The target is a CpXC domain-containing protein from Paenibacillus.

Target sequence (residues cited without a prefix): MANAYKVRATCGSPSCAYAHPHDIIRAVNYESSYAMALMLNDIPSYMSCPSCGNDLHFYPFALIEELGT

Starting antibody Fv (heavy chain H: and light chain L:, each numbered sequentially): VH: EVQLVESGPGLVQPSQSLSITCTVSGFSLSDYSVHWVRQSPGKGLEWLGVIFSAGPTNYNAAFISRLSITKDNSKSQVFFKMNSLQPNDTAVYYCDRLITRRSYDSYWGQGTLVTVSA VL: DVLMTQSPLSLPVSLGDQASISCRSSQTFEDEDLLYNLEWYLQKPGQSPKLLIYKVSKRLYGVPDRFSGSGSGTDFTLKISRVEAEDLGVYYCFQQLLFKFTFGGGTKLEIK

Backbone model:
């Protein structure tokens, strides 16, 4: 069973609520997703926020299936 | 003033290792990635690898088995090491700071010529 | 393993001509390409490469508006509306896809 550690994107502007609708990249653990997000924020991105035109911010995201309720 | 300066050996014997030091000024290695590129008459510009500001590296697949990039943030130095050089590795080697979200400017060192004797 | 194919390898022009340089990637961007950057560099003899265009079409500050970049997917173009003497040299495209970085083979813009 693959737990999905991921990188997602949101608008970098604090006044904009845009969240990119799908995952950017998958990682094998939290440390990898964190490192990938740091690396992605270090390079330019092709697409700006479609709502306001500001740069996107990349961040680690985890969906932990083991929390079974 | 952003500067990158390569310091290398000039001449390398076949099958030996190449070590080049890139000394940077005007910016912190904890804030910016440094890339390595070489240029030869036969292949033009070739991207070799990067060390990201956070420390991870990535390498051109053709070089991954013999290339290592490390750095010392406190010394403002990036270290390039490539093993098993052959005559076709003769090229000018550059370290550079490519564009980022922080700065849409590209900075290249002057380059250092490395010749691998035939 | 991204390949960037640049054409033509040599482009002879007269001053004042329009010039068009093509770059083609072996990989396409499938997800509206948040992780994508395409740059154009000019290298004049004895100099390091100089950035002209980033993000496919954005000119760096100080680059004349006779330079324009365009393209998407796998196909990208640099156009020069009226070539001037200072525009001569070797042009390289440079693709960044996620953490993969690749130069094109270069196009020499020269007087015929």
């Amino acid at each position: 069973m693959a737990n999905a550690y991921k990188v997602r994107a949101t608008c970098g502007s604090p006044s904009c609520a845009y969240a990119h609708p799908h995952d950017i990249i998958r990682a094998v653990n939290y440390e990898s997703s964190y490192a990938m997000a740091l690396m992605l924020n270090d390079i330019p991105s092709y697409m700006s926020c479609p709502s306001c035109g500001n740069d996107l911010h990349f961040y680690p995201f985890a969906l932990i299936e083991e929390l079974g309720t | 003033e952003v500067q990158l300066v390569e310091s290398g050996p000039g001449l390398v014997q076949p099958s030996q290792s190449l070590s080049i030091t890139c000394t940077v000024s005007g910016f912190s290695l904890s804030d910016y990635s440094v890339h390595w590129v070489r240029q030869s008459p036969g292949k033009g510009l070739e991207w070799l690898g990067v060390i990201f500001s956070a420390g991870p590296t990535n390498y051109n697949a053709a070089f991954i088995s013999r290339l290592s990039i490390t750095k010392d943030n406190s010394k403002s130095q990036v270290f390039f090491k490539m093993n098993s050089l052959q005559p076709n590795d003769t090229a000018v080697y550059y370290c550079d700071r490519l564009i980022t979200r922080r700065s849409y400017d590209s900075y290249w060192g002057q380059g250092t010529l490395v010749t691998v004797s035939a | 393993d991204v390949l960037m194919t640049q054409s033509p390898l040599s482009l002879p022009v007269s001053l004042g001509d329009q010039a068009s340089i093509s770059c083609r990637s072996s990989q396409t961007f499938e997800d509206e390409d948040l992780l994508y950057n395409l740059e154009w560099y000019l290298q004049k003899p004895g100099q390091s490469p100089k950035l002209l265009i980033y993000k496919v079409s954005k000119r760096l500050y100080g680059v004349p508006d006779r330079f324009s970049g365009s393209g998407s997917g796998t196909d990208f173009t640099l156009k020069i509306s009226r070539v001037e003497a200072e525009d001569l040299g070797v042009y390289y495209c440079f693709q960044q896809l996620l953490f993969k970085f690749t130069f094109g083979g270069g196009t020499k813009l020269e007087i015929k």

All structures and changes in binding described here are computed by a model rather than measured.

## Step 1: L:D33N and L:F99L

With L:D33N and L:F99L, the design ranks better than the start and becomes the incumbent, the running best on which further substitutions are made. In CDR-L3, leucine covers the same hydrophobic patch as phenylalanine, formed by helical Met36, Met39 and Leu40. In CDR-L1, L:Asp33 only grazes Tyr46 and Met47, and asparagine finds no stable partner. Nearby, L:Asp31 gains a hydrogen bond to His20, while L:Leu35 leaves Leu40 and Phe58. Neither substitution can be credited alone.

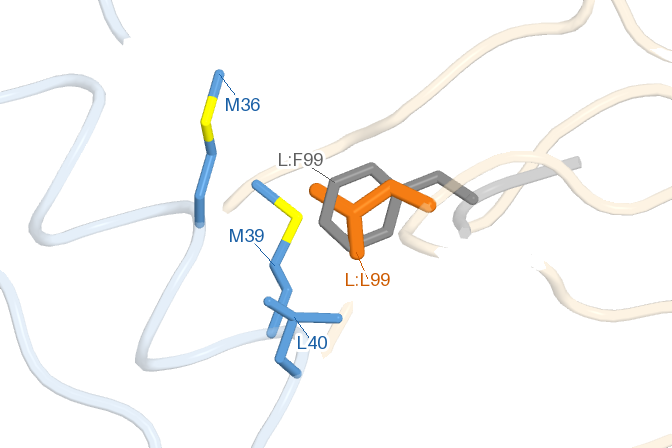
L:F99L beside Met36, Met39 and Leu40, with the old side chain gray, the new one orange and target residues blue. Throughout, dashed lines are the polar contacts of just the one model drawn; a bond that most other predictions lack is treated as absent in the text.

## Step 2: L:L35A

L:L35A makes the design more likely to bind, by the model, and is carried forward. This CDR-L1 residue keeps its main-chain hydrogen bond with Tyr46 and now also rests against Tyr46 and Met47. L:Asn33 reaches Pro50, and L:Asn37 bonds to the Pro44 backbone. Trimming the branched side chain plausibly lets the two loops settle closer together.

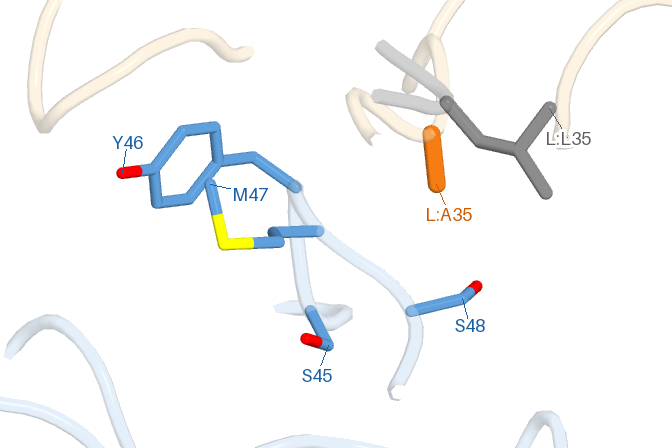
L:L35A with target residues Ser45 to Ser48.

## Step 3: H:T100S

The CDR-H3 substitution H:T100S leaves the ranking essentially unchanged and is not retained. Threonine lies against Asp42, whereas serine, a methyl group smaller, only brushes Asp42, Ile43 and Pro44. H:Phe52 also loses Ile43, but new contacts, including H:Tyr104 with Pro44, may compensate.

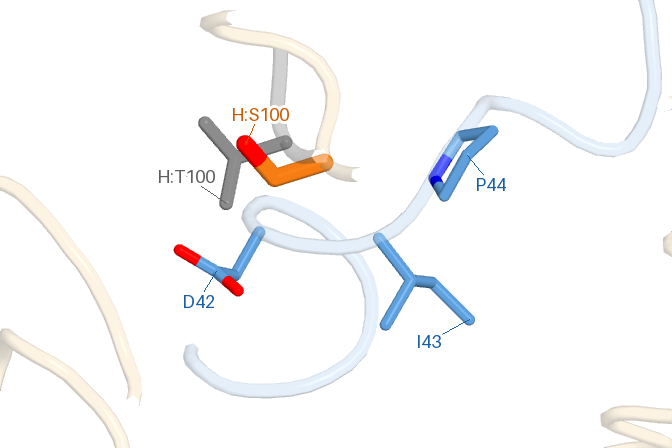
H:T100S near Asp42, Ile43 and Pro44.

## Step 4: L:A35I and L:L99D

Combining L:A35I with L:L99D gives a design that ranks far worse. Isoleucine retains Met47 but loses the backbone bond with Tyr46, and aspartate abandons the hydrophobic patch for Ile25. The antibody shifts, breaking the hydrogen bond between H:Ser33 and Asp42. Burying a charge among methionines is probably costly, although either substitution could drive the decline.

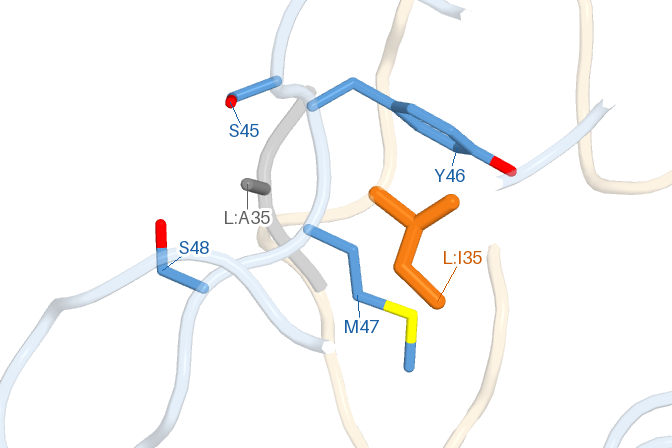
L:A35I alongside Ser45, Tyr46, Met47 and Ser48.

## Step 5: H:F52Y and L:L99F

H:F52Y and the reversion L:L99F make binding far less likely, by the model. In the incumbent, H:Phe52 of CDR-H2 contacts Met39, Asp42 and Ile43, sharing Met39 with L:Leu99. The variant cannot be placed reliably on the target, so crowding by the added hydroxyl or the restored ring remains conjecture.

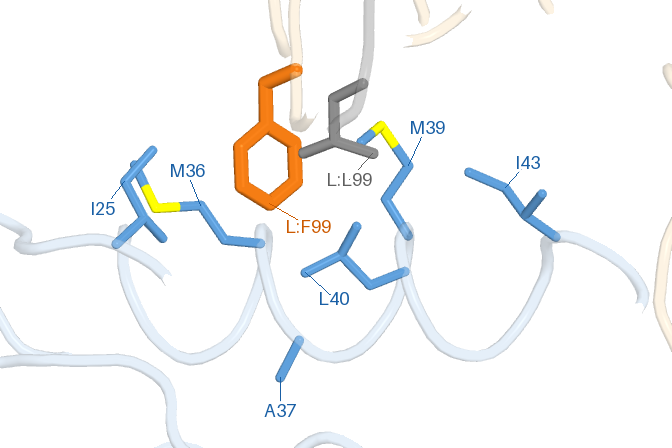
L:L99F with the target's Ile25, Met36, Met39, Leu40 and Ile43.

## Step 6: L:A35F

On its own, L:A35F ranks worse than the incumbent. Phenylalanine still touches Met47, but both the packing and the main-chain bond with Tyr46 disappear, and L:Asn33 loses Pro50. Together with step 2, this suggests that a bulky hydrophobic group here hinders the close approach of CDR-L1.

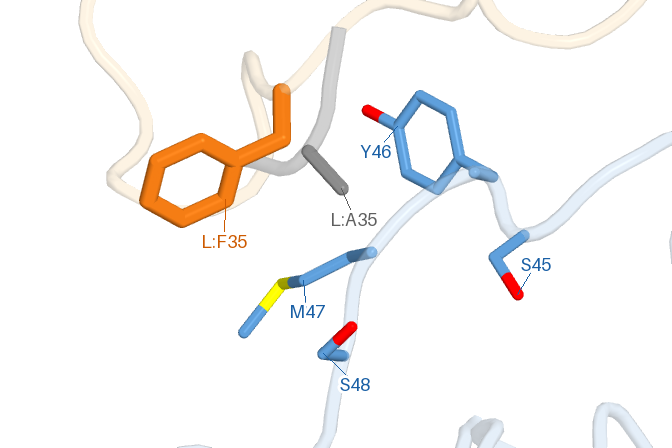
L:A35F beside the target segment from Ser45 to Ser48.

## Step 7: L:L34E and L:N37D

Two acidic substitutions in CDR-L1, L:L34E and L:N37D, leave the design less likely to bind, by the model. Leucine's contact with Tyr46 gives way to a glutamate that skims His20 and Met47. Aspartate stays against Pro44 but no longer bonds to its backbone, consistent with removal of asparagine's amide donor. The main-chain bond with Tyr46 also moves from L:Ala35 to L:Tyr36. The share of each substitution is unresolved.

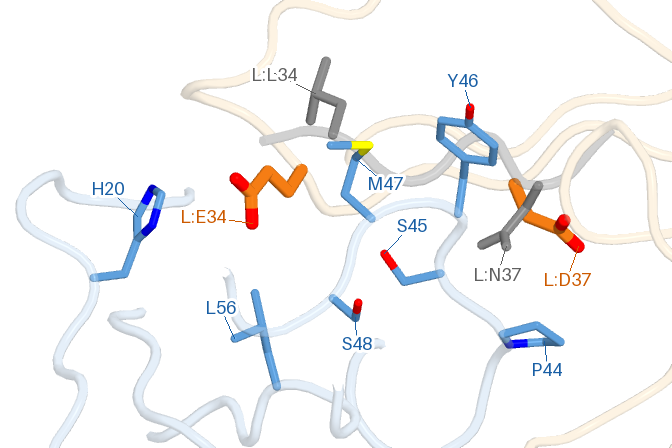
L:L34E and L:N37D with target His20, Pro44 to Ser48, and Leu56.

## Step 8: H:R101F

After H:R101F in CDR-H3, the design ranks far worse. The incumbent's arginine donates hydrogen bonds to the backbones of Leu40, Asn41, Ile43 and Leu56, and lies against Asp55. A phenyl ring offers neither these donors nor a positive charge, and the model finds no dependable arrangement for the complex. The arginine thus appears to be an anchor.

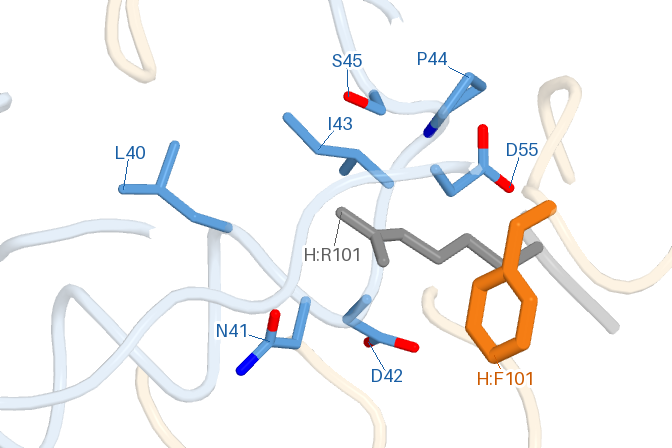
H:R101F among target residues Leu40 to Ser45 and Asp55.

## Step 9: H:S33Y and L:A35I

Pairing H:S33Y with L:A35I yields a design far less likely to bind, by the model. In CDR-H1, serine's hydrogen bond to Asp42 is exchanged for tyrosine packing against Asp42 and Ile43. Isoleucine keeps the Tyr46 backbone bond this time but loses Met47, and L:Asn37 loses its bond to Pro44. Added bulk at either site could be responsible.

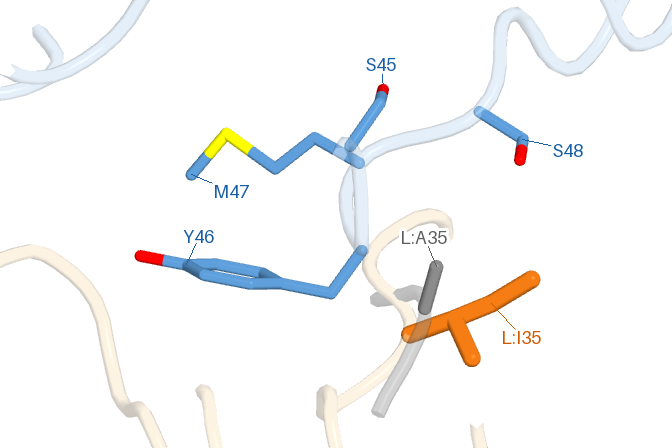
L:A35I with Ser45, Tyr46, Met47 and Ser48.

## Step 10: H:T100S and L:L34P

H:T100S returns alongside L:L34P, and the pair ranks better, becoming the new incumbent. Serine maintains the Asp42 contact, while proline touches Tyr46 more lightly than leucine does. Elsewhere, L:Phe29 gains Tyr46, H:Pro56 gains Leu38 and H:Arg101 adds packing against Asp42. Since H:T100S alone is neutral in step 3, the gain probably depends on proline, whose restricted backbone may favorably shape CDR-L1.

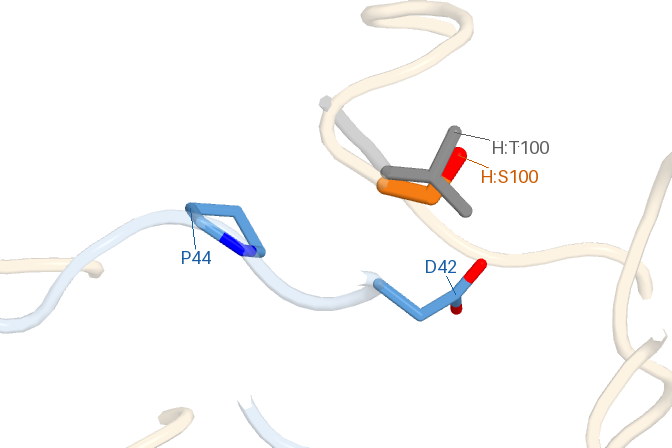
H:T100S next to Asp42 and Pro44.

## Step 11: L:L99R

With L:L99R, binding becomes far less likely, by the model. Leucine sits against Met36, Met39 and Leu40, whereas the arginine variant has no trustworthy placement from which to read contacts. As with aspartate in step 4, the likely difficulty is a charge facing a nonpolar surface.

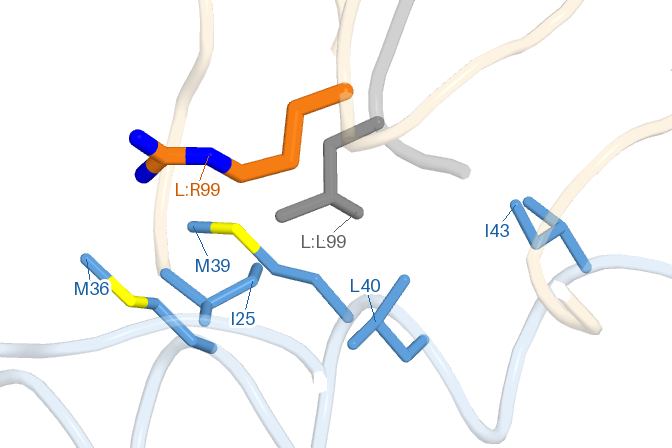
L:L99R with Ile25, Met36, Met39, Leu40 and Ile43.

## Step 12: H:N58T and L:N33H

The design carrying H:N58T and L:N33H ranks about level with the incumbent, which stays. L:Asn33 by now has a main-chain hydrogen bond with Ser48, and histidine preserves it while adding contact with Pro50. In CDR-H2, threonine firms up a marginal contact with Met39, but H:Pro56 loses Leu38. The exchanges appear to balance.

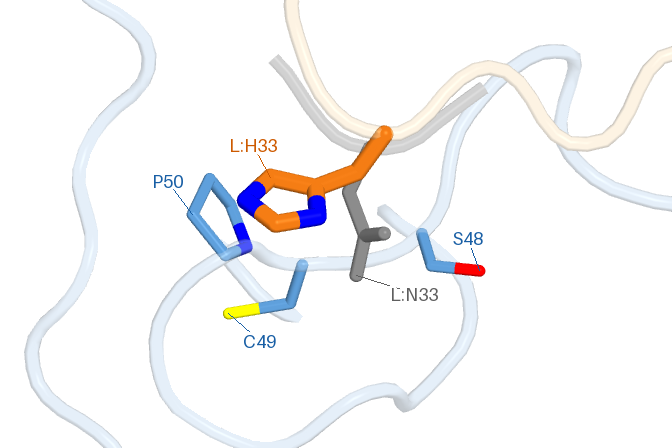
L:N33H beside Ser48, Cys49 and Pro50.

## Step 13: H:R101Y and L:N33R

Together, H:R101Y and L:N33R rank far worse. Tyrosine touches only Asp42, forfeiting the hydrogen-bond network of H:Arg101, and the new light-chain arginine leaves Ser48 without finding a lasting partner. Step 8 suggests that losing H:Arg101 could suffice, although L:N33R may contribute.

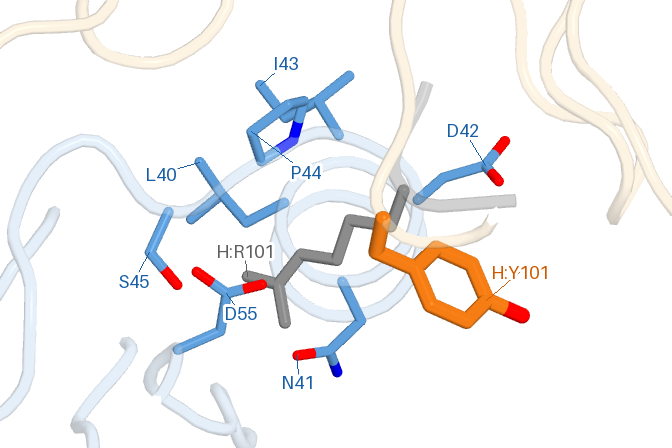
H:R101Y with target residues Leu40 to Ser45 and Asp55.

## Step 14: H:S53N and L:A35Q

H:S53N with L:A35Q is about as likely to bind as the incumbent, by the model, and neither is kept. The CDR-H2 residue remains at the fringe of Asp42. Glutamine preserves the Tyr46 bond and Met47 contact, adding hydrogen bonds to Ser48 and the Met47 backbone. Size alone therefore seems not to govern this position, since a flexible polar side chain may offset its bulk by bonding.

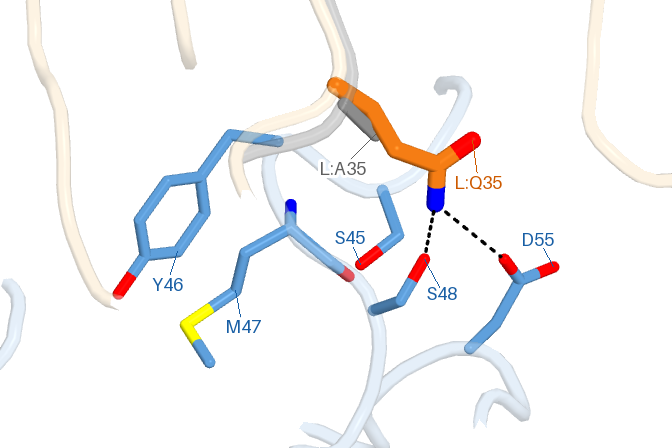
L:A35Q near target Ser45 to Ser48 and Asp55.

## Step 15: H:A54V and L:N33L

Introducing H:A54V and L:N33L makes the design rank worse. In CDR-H2, valine meets Leu38 as alanine does, although H:Pro56 loses that contact. Leucine gives up the main-chain bond with Ser48 and scarcely reaches Met47, while L:Phe29 leaves Tyr46. A disturbed CDR-L1 is a plausible cause, but the substitutions are not tested separately.

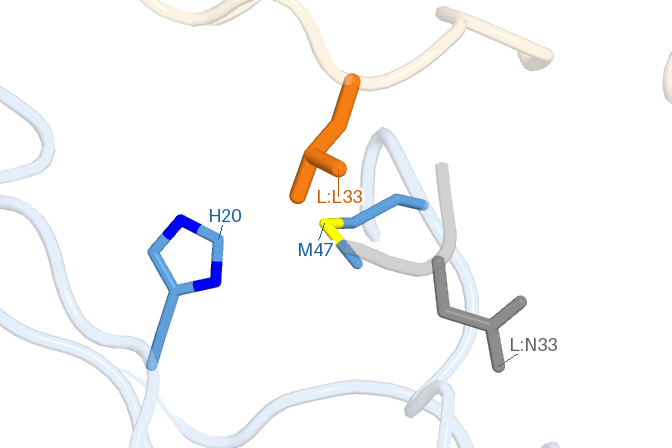
L:N33L near His20 and Met47, with the old binder superimposed on the new pose.

## What the predictions favor

The best design is that of step 10, carrying H:T100S, L:D33N, L:L34P, L:L35A and L:F99L. It ranks far better than the start, and its interface is predicted with moderate confidence.

Final sequence: VH: EVQLVESGPGLVQPSQSLSITCTVSGFSLSDYSVHWVRQSPGKGLEWLGVIFSAGPTNYNAAFISRLSITKDNSKSQVFFKMNSLQPNDTAVYYCDRLISRRSYDSYWGQGTLVTVSA VL: DVLMTQSPLSLPVSLGDQASISCRSSQTFEDENPAYNLEWYLQKPGQSPKLLIYKVSKRLYGVPDRFSGSGSGTDFTLKISRVEAEDLGVYYCFQQLLLKFTFGGGTKLEIK

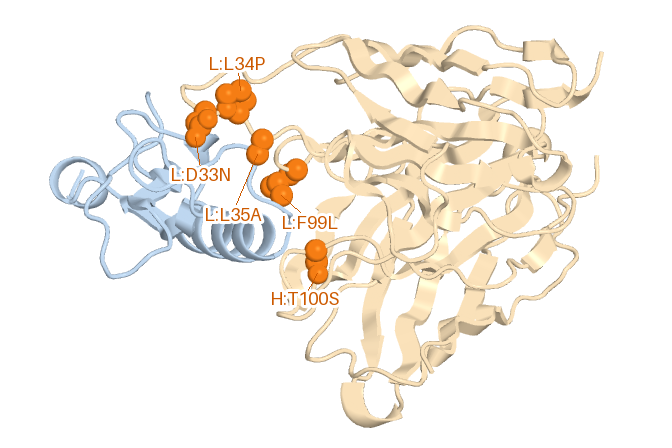
The final complex, with the target pale blue, the binder pale orange and side chains that differ from the start as orange spheres.

At the center of the site, the predictions favor arginine at H:101, bonding to the target's backbone, with the small hydroxyl side chain of H:Ser33 serving Asp42. The helical patch of Met36, Met39 and Leu40 is best matched by a medium-sized hydrophobe, L:Leu99, flanked by H:Phe52.

Along the target loop from Pro44 to Ser48, they favor close backbone pairing with CDR-L1. This goes with asparagine or histidine at L:33, proline at L:34, alanine or flexible, polar glutamine at L:35, and an amide donor at L:37, though several of these preferences rest on paired substitutions.

The predictions argue most clearly against an aromatic residue at H:101, a charge at L:99 and a bulky hydrophobe at L:35. Tyrosine at H:33 or H:52 and added acidic residues in CDR-L1 also appear unfavorable, with less certainty because none is tested alone.